Side-chain swaps in a minibinder for UPF0301 protein CMQ75_01420

Target, UPF0301 protein CMQ75_01420: MSEENFFVNKFLFFQEKNQNDYFYNALVYIFEHNKNGALGVVMNKIIPISEEKIFKSLNIKTAKDQKHILNGGPVDINKLFVIHNQAEEKESLCVEKGLNLTSSIDVLKSIGQGKFNDQYKLALGYCGWDAGQLDYEVSKNSWLILDIDPLVVFERDPKDLVKEISGQVGYDIDKIQNSEIITKH

Starting binder: SSYSRAMEAILKREGVSPEQKELAFELFFIREEISNREDFDEDSPEYQELVDEFLDVLKELRKMQ

Here is the predicted structure of the unmutated complex.
Amino acid sequence: MSEENFFVNKFLFFQEKNQNDYFYNALVYIFEHNKNGALGVVMNKIIPISEEKIFKSLNIKTAKDQKHILNGGPVDINKLFVIHNQAEEKESLCVEKGLNLTSSIDVLKSIGQGKFNDQYKLALGYCGWDAGQLDYEVSKNSWLILDIDPLVVFERDPKDLVKEISGQVGYDIDKIQNSEIITKH
Amino acid sequence: SSYSRAMEAILKREGVSPEQKELAFELFFIREEISNREDFDEDSPEYQELVDEFLDVLKELRKMQ
Repeated sequence: MSEENFFVNKFLFFQEKNQNDYFYNALVYIFEHNKNGALGVVMNKIIPISEEKIFKSLNIKTAKDQKHILNGGPVDINKLFVIHNQAEEKESLCVEKGLNLTSSIDVLKSIGQGKFNDQYKLALGYCGWDAGQLDYEVSKNSWLILDIDPLVVFERDPKDLVKEISGQVGYDIDKIQNSEIITKH
Repeated sequence: SSYSRAMEAILKREGVSPEQKELAFELFFIREEISNREDFDEDSPEYQELVDEFLDVLKELRKMQ
């Protein structure tokens, strides 16, 4: 009961069909959810600016990677975060059997130098919810909760994640009416 | 407003000056313009100008901590 009220290590897909809503078509991974609030990152939207350009804007040495960064959310939108699966990283918020999140400058420099040997994605900004706010939004059916192996974020381009997850669950998560989604497993 | 949840997140940020909030809004809207234009030609002068503007705002916001 209590664990099922918190959505750490889950994907949440925004259900409201208002194309003008910030979260329209957003797939968010939850790194933290407790009585004090929640923290997540949008995984399926990019900022079409290369990692190289972002690192240069921060004066971080680069390995000339051409990947685009994630449009992670509206909070701290100037702050660069690393999403990764390196189990030994000590400055990360680590989700058991999930993804890790850090803003460590040392990790960022290691990535720029080509010395970070695990899977990663970069994001600008994150999503934050105050105490009870995510719980409220879920109670209003604003989010479809998806229990998917989170390593998929490293295996697919962000723009393909909704389609990939839809394939895994067996229906198109972006094309189902909200009432039907709530009654489906 | 159509981006009300994102704007509320920016407005609720504690320890941030009104000037920092204005830059955060500017950064947010540029980011949304270039991110939501999936047919945007990345080689076009229009795209490059938006990217340059984004990076300039990003740099300015970071100077303010």

All structures and outcomes here come from a structural model, so they are plausible predictions that no measurement has verified.

Is complex formation with the target predicted to be favoured or disfavoured by R5K/L27K/E42K?

Result: Strongly disfavoured. In the starting binder, Arg5 in helix 1 forms salt bridges with target Asp21 and Glu137 and rests against Phe14 and Phe23. Binder Leu27 in helix 2 lies against target Ile77 and Asn78, while loop residue Glu42 only grazes the target. The mutant has no reliable placement. Burying lysine beside Ile77 could be costly, but no swap is isolated.

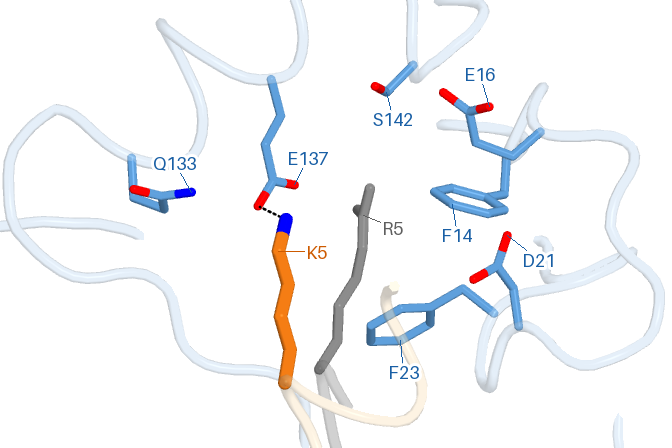
R5K near target Asp21, Phe23 and Glu137, with the old side chain gray, the new one orange and target residues blue. In every panel, a dashed line is a polar contact in that particular model; the description keeps to bonds found in a majority of the models.

Is the R13K/R31Y/L61F mutant predicted to be a stronger binder than the running best?

Result: No, weaker. Binder Arg13, in a loop, pairs with target Asp76, and Leu61 in helix 3 touches target Asn78. Binder Arg31 reaches from helix 2 to hydrogen-bond with target Tyr22, Asn71 and the backbone of Gly73 and Leu124. A rigid tyrosine is unlikely to reproduce that network, though without a dependable model of the complex the cause stays open.

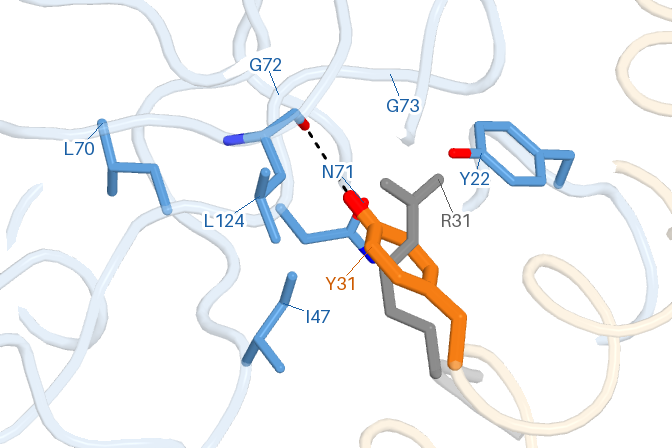
R31Y among target Tyr22, Ile47, Asn71, Gly73 and Leu124.

Could you tell me whether S1K improves this binder's predicted affinity for the target?

Result: No, predicted affinity is steady. Neither serine nor lysine at the binder's N-terminus keeps contact with the target, so the added charge apparently has no partner. The starting design remains the running best.

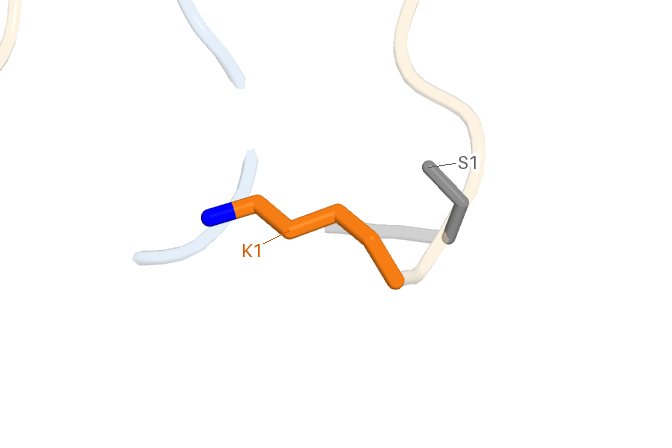
S1K, with the old binder laid onto the new pose and no target residue close enough to draw.

Is this binder's modelled binding improved by I10L/E32A/V51A?

Result: It appears not; binding worsens. Binder Ile10 in helix 1 only brushes target Pro74. Binder Glu32 in helix 2 lies against target Tyr22 and hydrogen-bonds to Asn71, and binder Val51 in helix 3 meets target Ile49. Alanine can neither make that side-chain hydrogen bond nor fill valine's space. Either loss might matter, but the mutant's position on the target is too uncertain to tell.

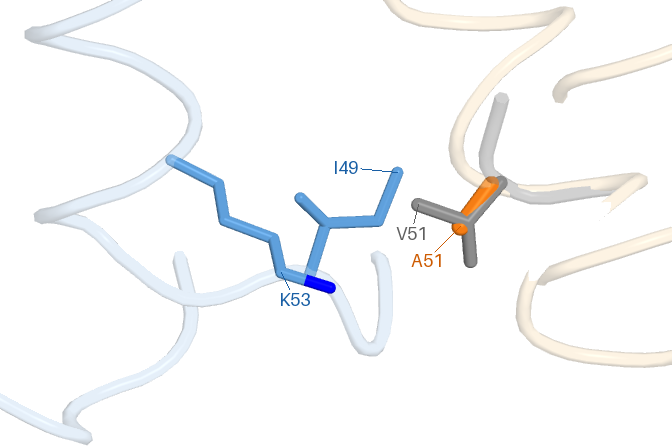
V51A beside target Ile49 and Lys53.

Is complex formation expected to be favoured or disfavoured by A6F/E32A/S35Y?

Result: Strongly disfavoured. Binder Ala6 in helix 1 nestles against target Tyr22 and Pro74, and binder Ser35 in helix 2 hydrogen-bonds to the backbone of target Ile46. Aromatic rings may overcrowd these close approaches, and binder Glu32's bond to target Asn71 is again removed. No trustworthy arrangement emerges to test these explanations.

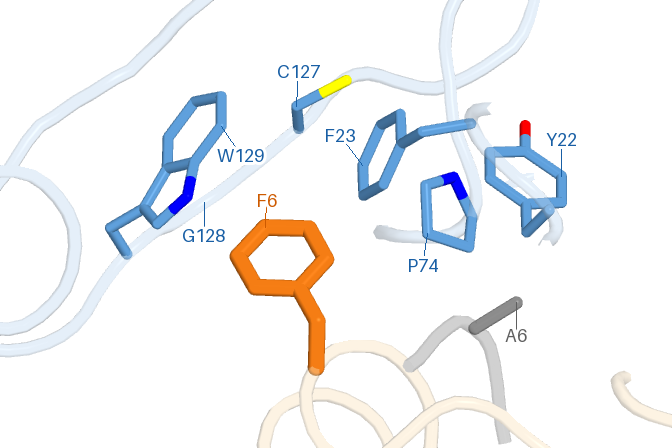
A6F, with the mutant laid onto the earlier design's pose, near target Tyr22, Phe23, Pro74 and Trp129.

Is the S2D/S35T/F40P mutant a stronger binder than the running best in the model?

Result: Yes, stronger. Binder Ser2 merely touched target Asn20, whereas Asp2 makes backbone-to-backbone hydrogen bonds with target Asn20 and Tyr22. Binder Thr35 keeps a small hydroxyl side chain but bonds to target Asn71 in place of Ile46. In the binder's loop, Pro40 meets target Pro48, which Phe40 did not steadily reach. Better polar anchoring and a stiffer loop may both help, but the credit is shared. This mutant becomes the running best.

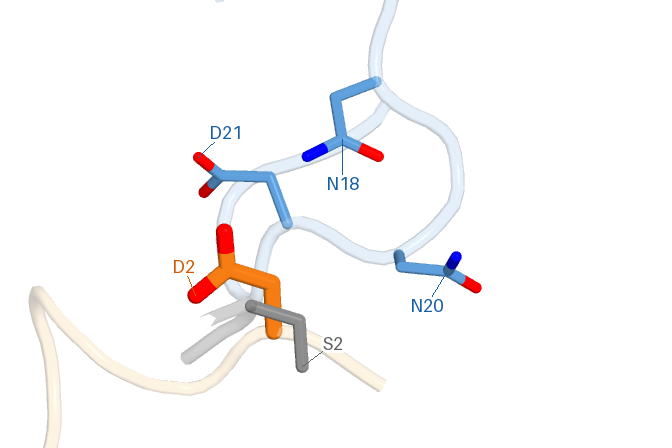
S2D beside target Asn18, Asn20 and Asp21.

Can you say whether R5E/L27Q/R31L improves the computed affinity for the target?

Result: No, computed affinity drops. Binder Glu5 still touches target Phe23 but loses arginine's salt bridges to Asp21 and Glu137, whose charge it now shares. Binder Leu31 keeps nonpolar contact with target Ile47 and Ile77 but cannot make arginine's hydrogen bonds. Binder Gln27 adds a bond to the backbone of target Asn78, which apparently does not offset these losses.

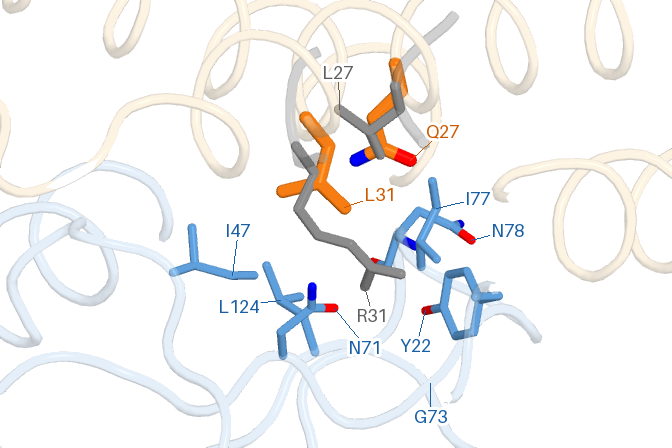
R31L and L27Q near target Ile47, Asn71, Ile77 and Asn78.

Is this binder's predicted binding improved by R5K/L55M/Q65A?

Result: It appears not; binding worsens. Binder Lys5 stays against target Phe23, yet the salt bridges to Asp21 and Glu137 disappear. Arginine's longer reach and broader charged group may matter here, beyond charge alone. However, binder position 55 in helix 3 also shifts from target Ser57 to Lys53 and Ile54, and terminal Ala65 gives up glutamine's hydrogen bond to target Asn78, so the cause is not isolated.

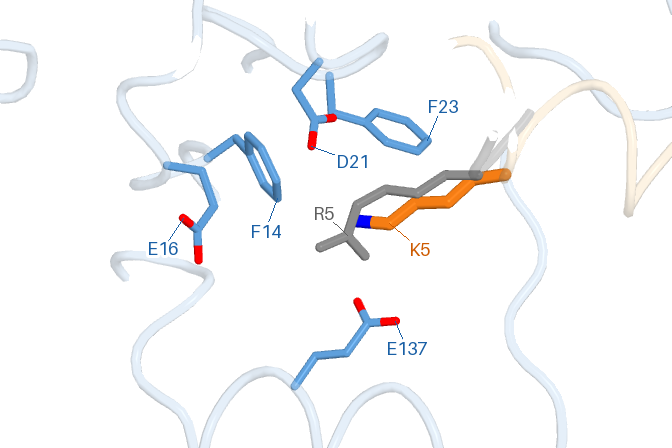
R5K near target Phe14, Asp21, Phe23 and Glu137.

Does the model show complex formation as favoured or disfavoured by R31S?

Result: Disfavoured. Binder Arg31 lies along target Ile47 and Ile77 and hydrogen-bonds to Asn71 and the backbone of Gly73 and Leu124. Serine is too short for this and only skims Asn71 and Ile77. Binder Asp2, Ile34 and Pro40 lose contacts too. This lone swap suggests that arginine supports the interface in this version of the binder.

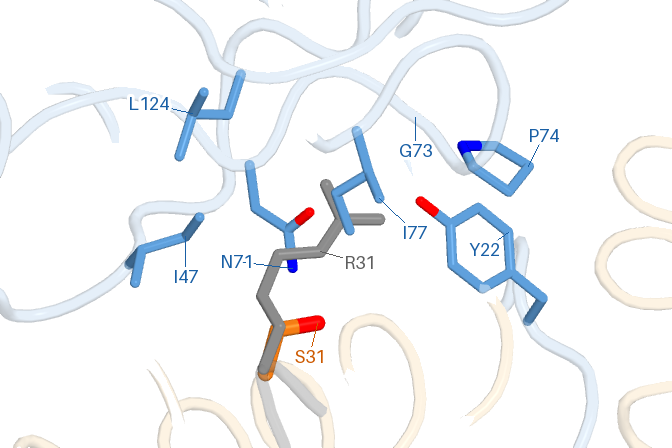
R31S among target Ile47, Asn71, Gly73, Ile77 and Leu124.

Is the R13E mutant expected to be a stronger binder than the running best?

Result: Yes, stronger. Binder Arg13 touched target Val75 and formed a salt bridge with Asp76. Glutamate keeps the Val75 contact and hydrogen-bonds to Asp76's backbone, though it brings two negative charges close together. Elsewhere, binder Phe28, Glu42 and Arg62 gain contacts with target Ile77, His68 and Ser57, respectively. The local chemistry alone does not explain the gain. R13E joins the running best.

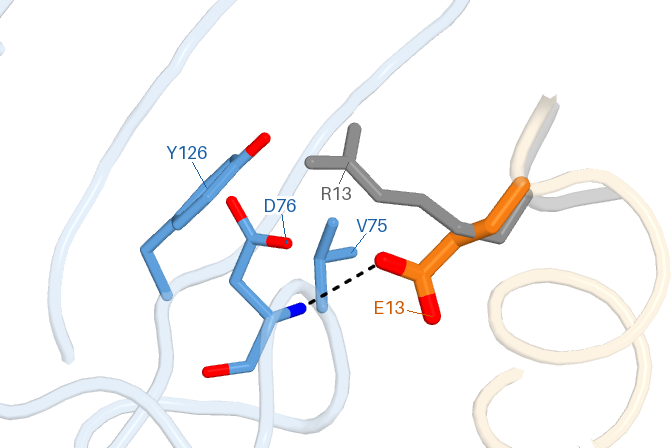
R13E beside target Val75, Asp76 and Tyr126.

I'd be obliged if you could tell me whether I34L improves the predicted affinity.

Result: No, predicted affinity is steady. Binder Ile34 in helix 2 rests on target Pro48 and Ile49, and leucine also reaches Ile47. These equally sized nonpolar side chains seem to suit the patch similarly, and the swap is not kept.

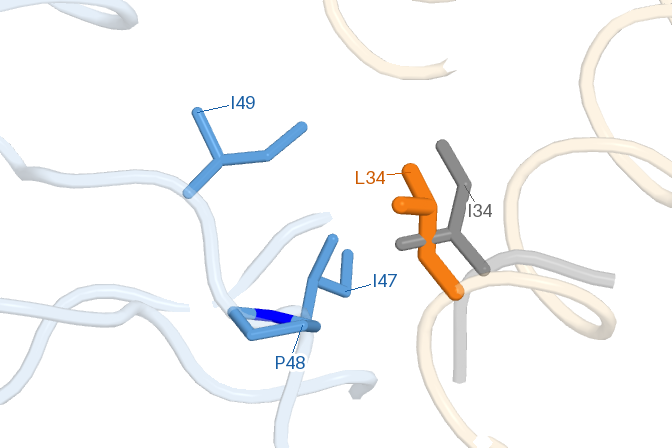
I34L against target Ile47, Pro48 and Ile49.

Is this binder's computed binding improved by A6P/V16K/R31S?

Result: It appears so. Binder Pro6 keeps alanine's contacts with target Tyr22 and Pro74, and binder Ile10 now settles against Pro74 too. Binder Val16, in a loop, had no steady partner, but Lys16 forms a salt bridge with target Asp76 and a hydrogen bond to Asn78. Binder Ser31 again gives up arginine's network.

Because R31S alone hurt an earlier design, the other swaps plausibly outweigh its cost or change what position 31 needs. Their separate contributions are unknown. All three enter the running best.

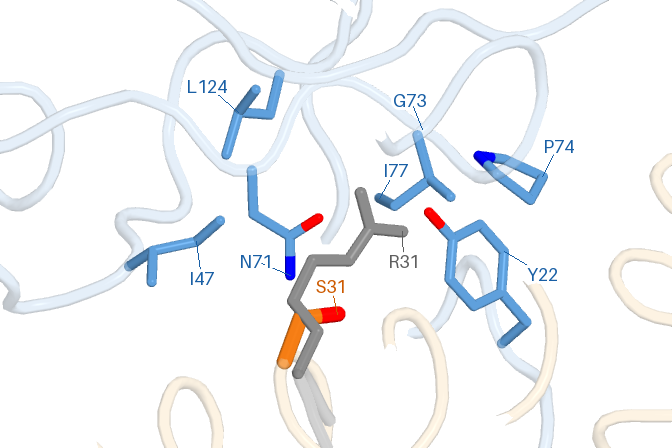
R31S near target Tyr22, Ile47, Asn71 and Ile77.

On this background, is complex formation predicted to be favoured or disfavoured by I34L?

Result: Neither; formation is essentially unaffected. Binder Ile34 now touches only target Pro48, and leucine adds Ile49. As before, slightly wider nonpolar contact brings no clear benefit, so isoleucine stays.

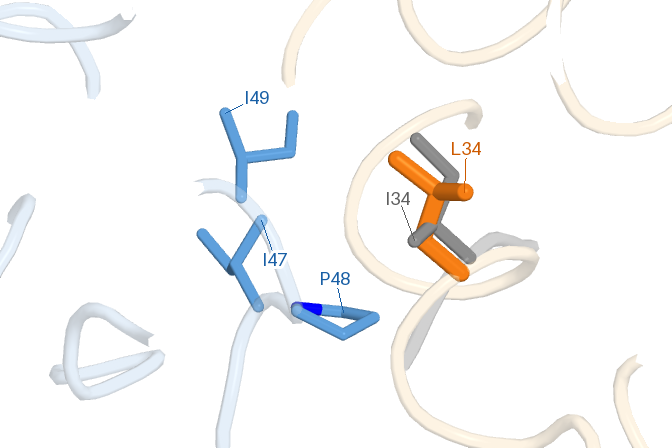
I34L beside target Ile47, Pro48 and Ile49.

Is the L27Y mutant modelled as a stronger binder than the running best?

Result: No, much weaker. Like leucine, binder Tyr27 lies against target Ile77 and Asn78, and it adds a hydrogen bond to Ile77's backbone. However, binder Lys16 loses its bond to target Asn78, and binder Phe54 and Leu55 lose contact with target Ile54 and Lys53, respectively. The larger ring may nudge neighbouring parts of the interface apart, though the contacts hardly explain so large a drop.

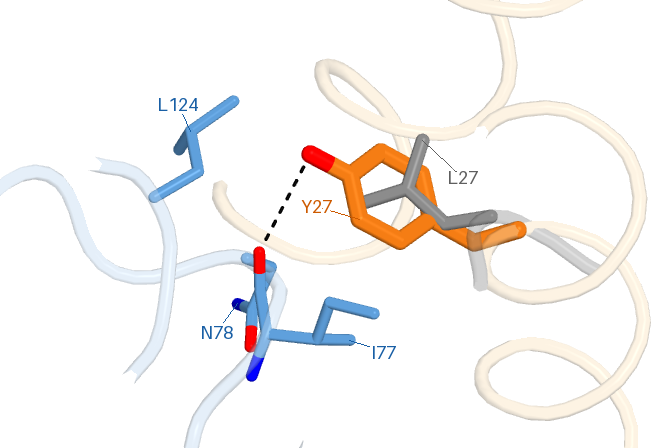
L27Y near target Ile77, Asn78 and Leu124.

Could you say whether E42Q improves the expected affinity for the target?

Result: No, expected affinity is steady. Binder Glu42 has no lasting target contact in the running best, and glutamine only grazes target Pro48. The charge at this peripheral loop position seems unimportant, and the swap is not kept.

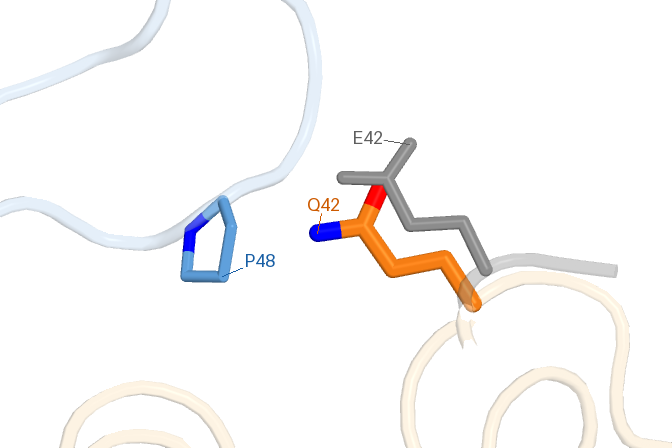
E42Q near target Pro48.

Is this binder's modelled binding improved by E8K/I34L/F54H?

Result: It appears not; little changes. Binder position 8 in helix 1 has no steady target contact with either charge, and binder Leu34 spreads over target Ile47, Pro48 and Ile49. Binder Phe54 in helix 3 meets target Ile47, Ile49, Ile54 and Leu124, whereas the smaller, more polar histidine retains only Ile49. Leucine might compensate, but the contacts leave this tolerance largely unexplained. The running best stands.

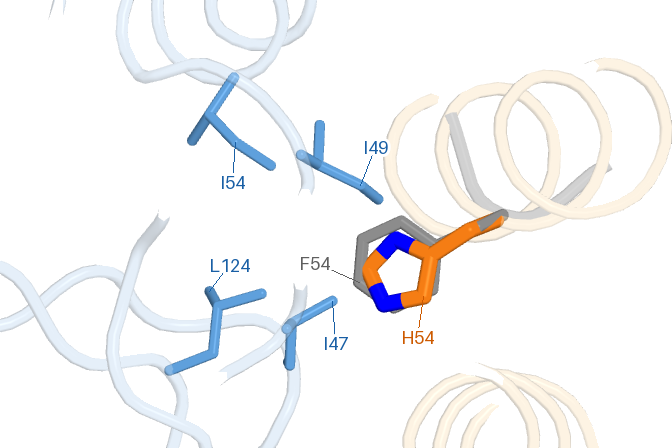
F54H among target Ile47, Ile49, Ile54 and Leu124.

The best design overall carries S2D/A6P/R13E/V16K/R31S/S35T/F40P. It is predicted to bind far better than the starting design, with a confidently modelled interface.

Final binder: SDYSRPMEAILKEEGKSPEQKELAFELFFISEEITNREDPDEDSPEYQELVDEFLDVLKELRKMQ

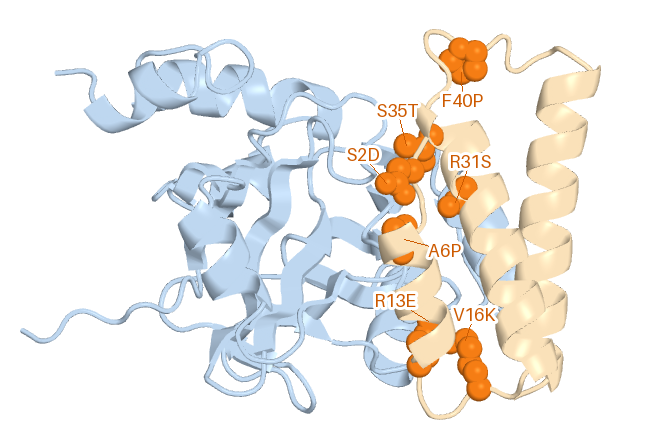
The whole final complex, with the target pale blue, the binder pale orange and the side chains that differ from the start as orange spheres.

The predictions favour a binder that combines close nonpolar packing with well-placed polar anchors. Target Tyr22 and Pro74 take a compact alanine or proline at binder position 6, surrounded by binder Tyr3, Ile10 and Phe28. Target Ile77 and Asn78 suit leucine at binder position 27. The hydrophobic surface of target Ile47, Pro48, Ile49, Ile54 and Leu124 is covered by isoleucine or leucine at binder position 34, with Val51, Phe54, Leu55 and Leu58 from helix 3.

The favoured polar arrangement sets binder Arg5 against target Glu137, binder Lys12 against target Asp130, and binder Lys16 against target Asp76 and Asn78. Binder Glu13 bonds to the backbone of target Asp76, while binder Glu32 and Thr35 bond to target Asn71. Arginine helps at binder position 31 in an earlier design, but serine is accommodated alongside Pro6, Glu13 and Lys16.

The clearest swap to avoid is tyrosine at binder position 27. With less certainty, because these swaps come in groups, the predictions also discourage replacing Arg5, placing aromatic rings at positions 6 or 35, and trimming Glu32 or Val51 to alanine. Charge changes at binder positions 1, 8 and 42 appear to offer little.